# Reading the interface of a minibinder for a YdhG-like protein

## The starting design

The starting design is a helical minibinder of 83 residues, modelled against a YdhG-like domain-containing protein from Actinomycetes.

Target sequence: MGTVTDYLAAIDDAGRRAALTRVIDLARQVVPDAEEGMGYGMPALRHRGKPLVAVVWAAKHLSVFPFSSAVVDAVAGDLDGFSLSKGTIRFTEDRPVPDAVVARLVRLRADEIEGRR

Starting binder sequence: DDDDDDDDEEDEEELYELYERMFIVVEEGGEDRLERLERIERRLERLQRRMRRRGRSNYYVNRMIEGLLRFLQQEIRELREQQ

All structures and binding outcomes here come from computation, and none has been measured.

Binder helix 1 supplies most of the interface. Its Y19, M22 and F23 gather around Y40 in a target loop, while its Y16 lies against target strand residues V56 and A58. On binder helix 3, Y60 meets target Y7 and A10, M64 meets target M42, and F71 joins the group around Y40.

Each mutant is built on the running best, initially this design, and compared with it.

## Around target Y40 and A59

The predicted outcome of F to Y at binder position 71 is no real change in binding. Both rings rest against target Y40, and the added hydroxyl finds no evident partner. The starting design remains the running best.

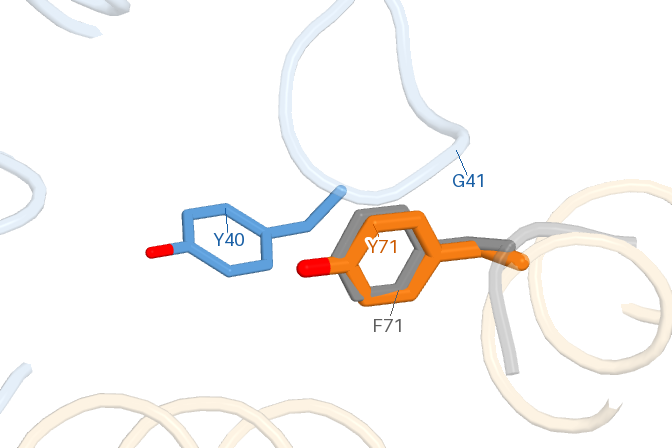
F to Y at position 71 near target Y40 and G41, with the old side chain gray, the new one orange and target residues blue. In every panel, a dashed line is a polar contact in that particular model; a bond that most other predictions lack is treated as absent in the text.

Computed affinity following Y to E at position 19, together with E to A at position 27, turns out far lower, and both are discarded. Binder Y19 lies against target Y40, M42 and F65, whereas E27 only skirts Y40 and the loop around F67. The mutant cannot be placed reliably, so its contacts are unknown. A carboxylate in that hydrophobic patch is a plausible cause, but the substitutions are not tested separately.

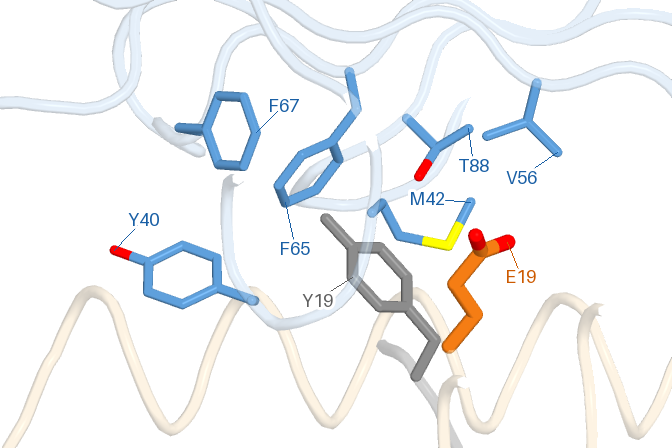
Y to E at position 19, with target residues including Y40, M42 and F65.

With E to S at position 12, the binder's modelled hold on the target is essentially unchanged. Glutamate hydrogen-bonds to the backbone of target A59, while the shorter serine only grazes A58 and A59. That bond seems dispensable, though E12 stays.

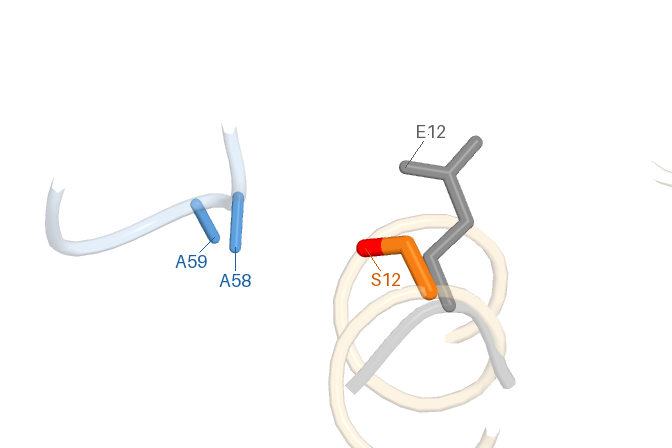
E to S at position 12 near target A58 and A59, with the old binder superimposed on the new pose.

Changing F to H at position 71 is expected to leave the complex about as stable, and is not adopted. Histidine keeps the contact with target Y40, suggesting that a smaller, more polar ring can serve here.

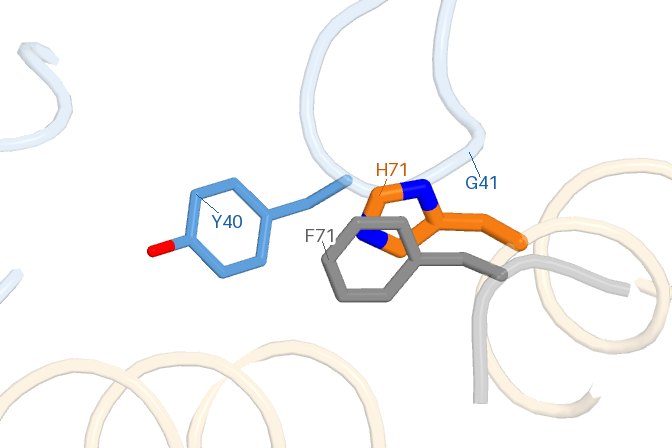
F to H at position 71, beside target Y40 and G41.

Under V to K at position 26, predicted affinity hardly moves. Valine just reaches target Y40, and lysine lies more fully against it, as its long hydrocarbon stem allows. The extra contact brings no clear benefit, so V26 stays.

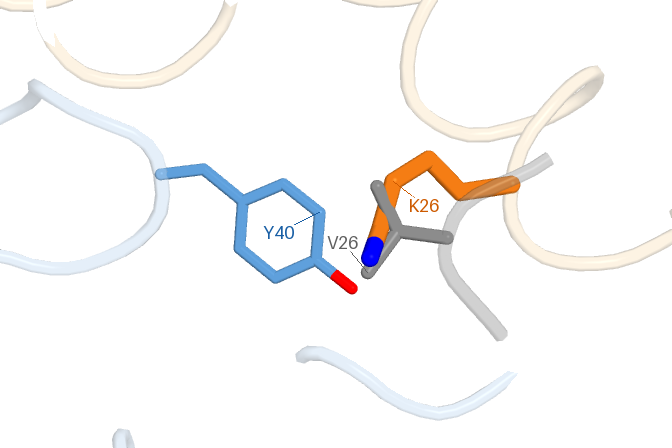
V to K at position 26, beside target Y40.

## The target's strands, loops and first helix

The computed outcome of Y to D at position 16 is no appreciable change in binding. The ring's contacts with target V56 and A58 give way to a salt bridge with target R90. Meanwhile, binder M64 reaches target V56, binder E12 settles against target A59, and binder E20 bonds to the backbone of target K86. Gains and losses may cancel, and Y16 is retained.

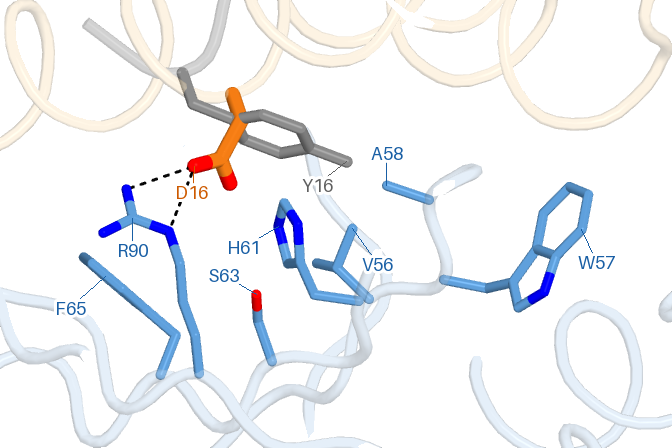
Y to D at position 16, with target residues including V56, A58 and R90.

Predicted affinity following E to K at position 9 turns out much the same. Reversing the charge removes the salt bridge to target K60, and the lysine rests against target A59 instead. Salt bridges at an interface's edge often contribute little, because water competes for both charges. E9 stays.

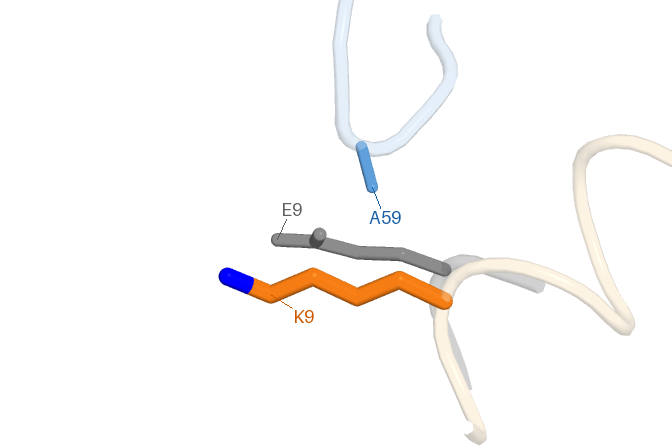
E to K at position 9 near target A59, with the old binder superimposed on the new pose.

In the mutant with Y to M at position 60, the modelled hold is about the same. Methionine meets target Y7 and A10 just as tyrosine does, so a ring appears unnecessary here. The starting design is still the running best.

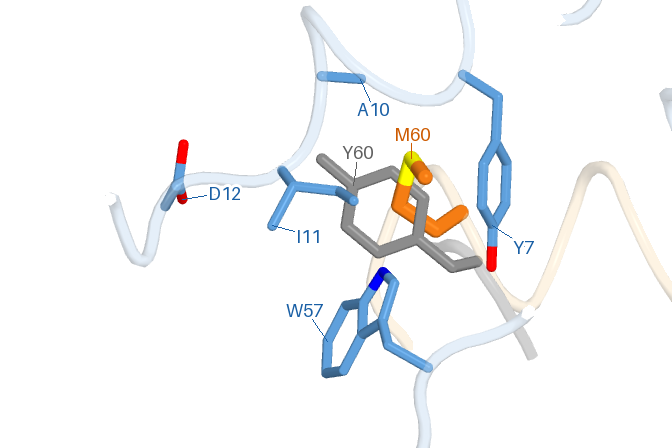
Y to M at position 60, with target residues including Y7 and A10.

Changing F to W at position 23 is expected to strengthen the complex. Phenylalanine contacts target Y40, F67, S68 and G87, and tryptophan keeps these while reaching F65, S69 and K86. The larger ring probably fills the space between these loops better. Binder E20 also gains hydrogen bonds to the backbone of target K86 and G87, and binder L68 meets target G41. This mutant becomes the running best.

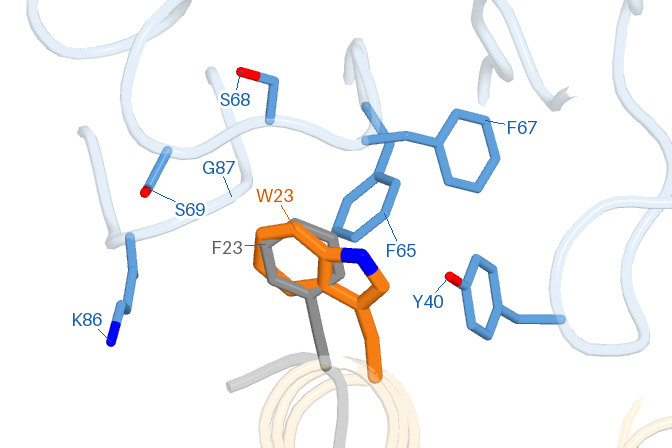
F to W at position 23, with target residues including Y40, F65, F67 and S69.

Under F to M at position 71, computed affinity moves downward, so F71 is retained. In the running best, this ring covers target Y40 and G41, but methionine keeps only Y40. Hydrogen bonds from binder Y19 and E20 to the backbone of target G39 and K86, respectively, also disappear. Since tyrosine and histidine are tolerated in the starting design, a flat ring may suit this surface better than a flexible chain.

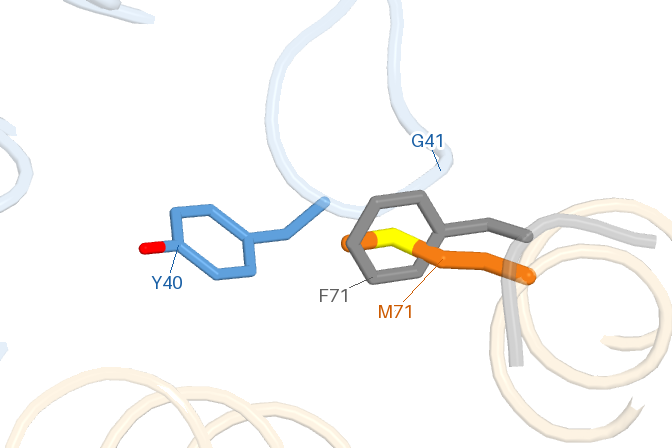
F to M at position 71, beside target Y40 and G41.

The predicted outcome of Y to L at position 60 is a gain in binding. In the running best, tyrosine touches target A10 and W57 and hydrogen-bonds to the A10 backbone. Leucine gives up that bond but fits among target Y7, A10, I11 and W57. Methionine brings no such gain in the starting design, so leucine's branched shape may matter as well as its hydrophobicity. L60 is carried forward.

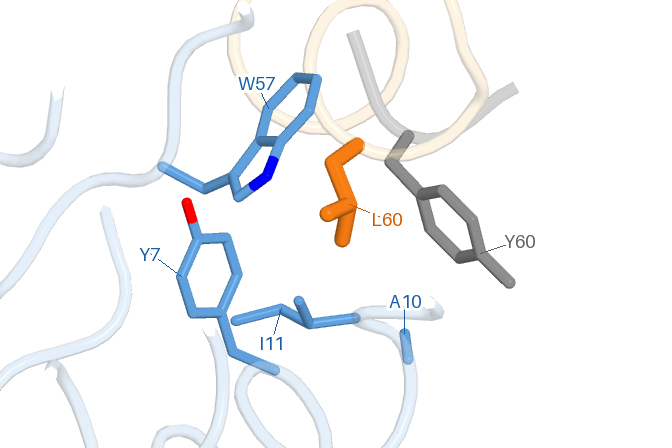
Y to L at position 60, among target Y7, A10, I11 and W57.

## Along target G41 and M42, and neighbouring sites

Modelled affinity following E to Y at position 13, together with L to M at position 68, turns out about the same. Binder residue 13 trades its salt bridge with target R90 for a glancing contact, and residue 68 loosens against target G41. Binder F71 also loses G41, while binder E20 gains contact with target F65. The contacts do not clearly explain this tolerance, and neither substitution is kept.

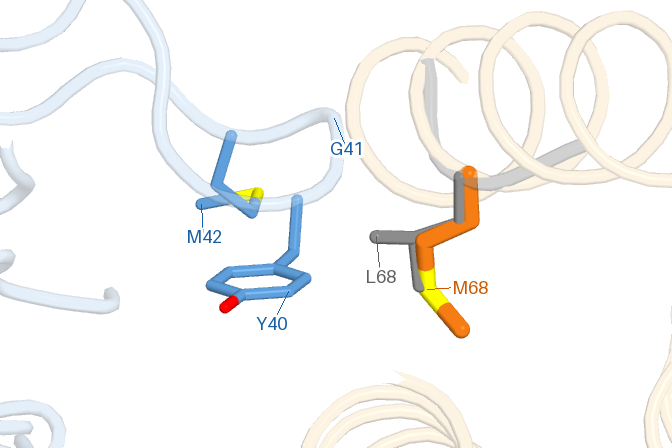
L to M at position 68, near target Y40, G41 and M42.

With L to M at position 60 and L to K at position 68, the binder's predicted hold is far weaker, and both are discarded. Methionine retains target Y7 and A10 but loses I11 and W57. Lysine still meets target G41, though it brings a charge close to a largely nonpolar surface. Binder E13 also loses its salt bridge to target R90, and binder N58 leaves target W57. Poorer filling and an unfavorable charge could both contribute, and their shares cannot be separated.

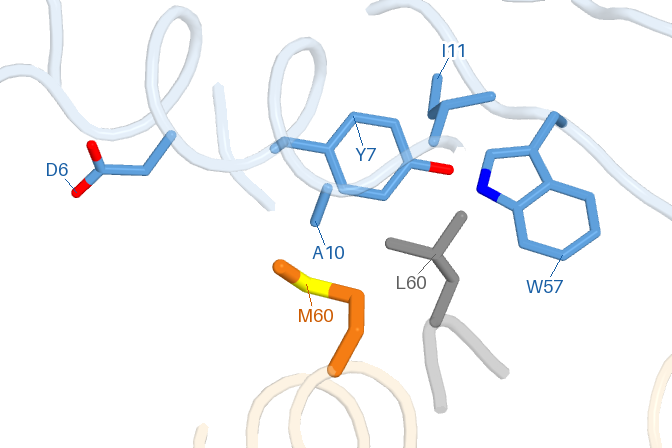
L to M at position 60, with target residues including Y7, A10, I11 and W57.

Changing Y to F at position 19 and G to S at position 67 is expected to strengthen the complex. Phenylalanine preserves the contacts with target Y40, M42 and F65, giving up tyrosine's hydrogen bond to the backbone of target G39. Where glycine scarcely reaches target G41, serine hydrogen-bonds to its backbone, and serine generally supports a helix better too. Binder E20 exchanges a backbone bond to target K86 for one to T88. Either substitution could be responsible, and both enter the running best.

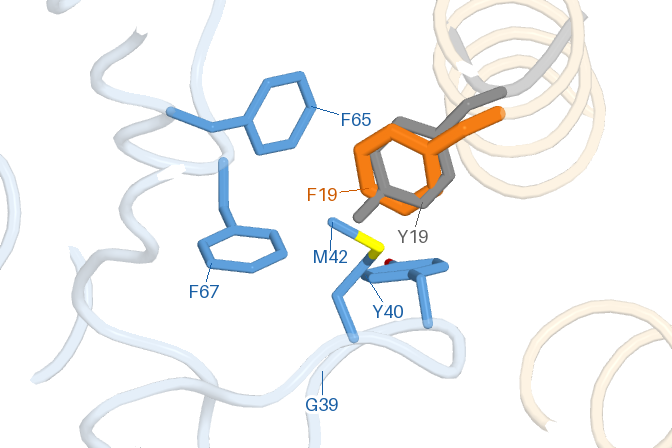
Y to F at position 19, with target residues including G39, Y40, M42 and F65.

Under L to I at position 68, computed affinity moves upward, and I68 is carried forward. Leucine now touches target G41 and M42, whereas isoleucine touches only M42. Binder E20 settles against target K86 and returns its backbone bond there from T88, while binder Y16 loses contact with target A58 and a bond to the W57 backbone. These mixed changes offer no clear explanation, though isoleucine's different branching may subtly reseat the helices.

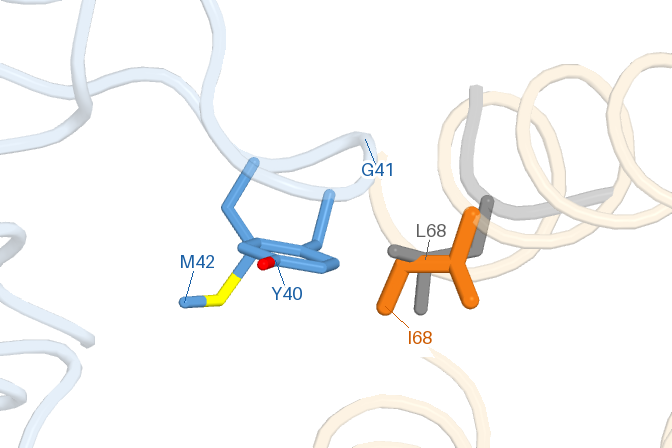
L to I at position 68, near target Y40, G41 and M42.

The predicted outcome of N to L at position 62 is no real change in binding. Neither side chain makes lasting contact with the target, although binder E20 no longer rests against target K86. N62 stays.

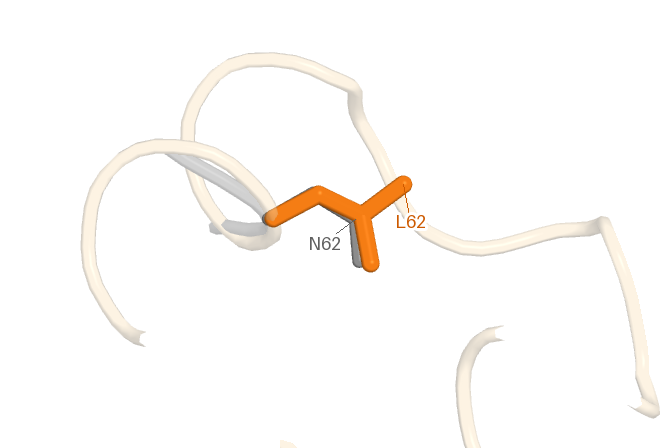
N to L at position 62, with no target residue near enough to show.

## What this target favors

The best design overall combines F19, W23, L60, S67 and I68. It has a confidently modelled interface and is predicted to bind far better than the starting design.

Final binder sequence: DDDDDDDDEEDEEELYELFERMWIVVEEGGEDRLERLERIERRLERLQRRMRRRGRSNYLVNRMIESILRFLQQEIRELREQQ

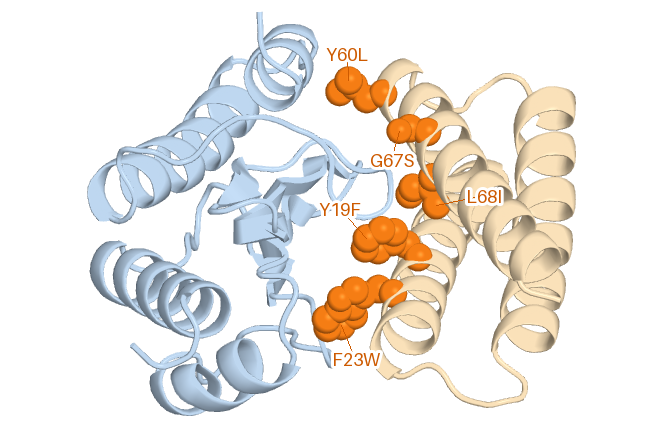
The final complex, with the target pale blue, the binder pale orange and side chains that differ from the start as orange spheres.

The predictions favor an aromatic core around target Y40. This means tryptophan at binder position 23 to span the neighbouring loops, a ring at 19 against target M42 and F65, and a ring at 71 over target Y40 and G41. On helix 3, they favor branched hydrophobic side chains: leucine at 60 among target Y7, A10, I11 and W57, and isoleucine at 68 against target M42.

Serine at binder position 67 adds a bond to the target backbone, though its benefit is seen only together with F19. Binder E20 bonds to the target loop from S85 to T88, but is never itself varied. Binder positions 9, 12, 16, 26 and 62 tolerate the substitutions tried.

The predictions argue against methionine at binder position 71. They also suggest avoiding charge at 19 and 68, with the caution that each large loss involves a second substitution.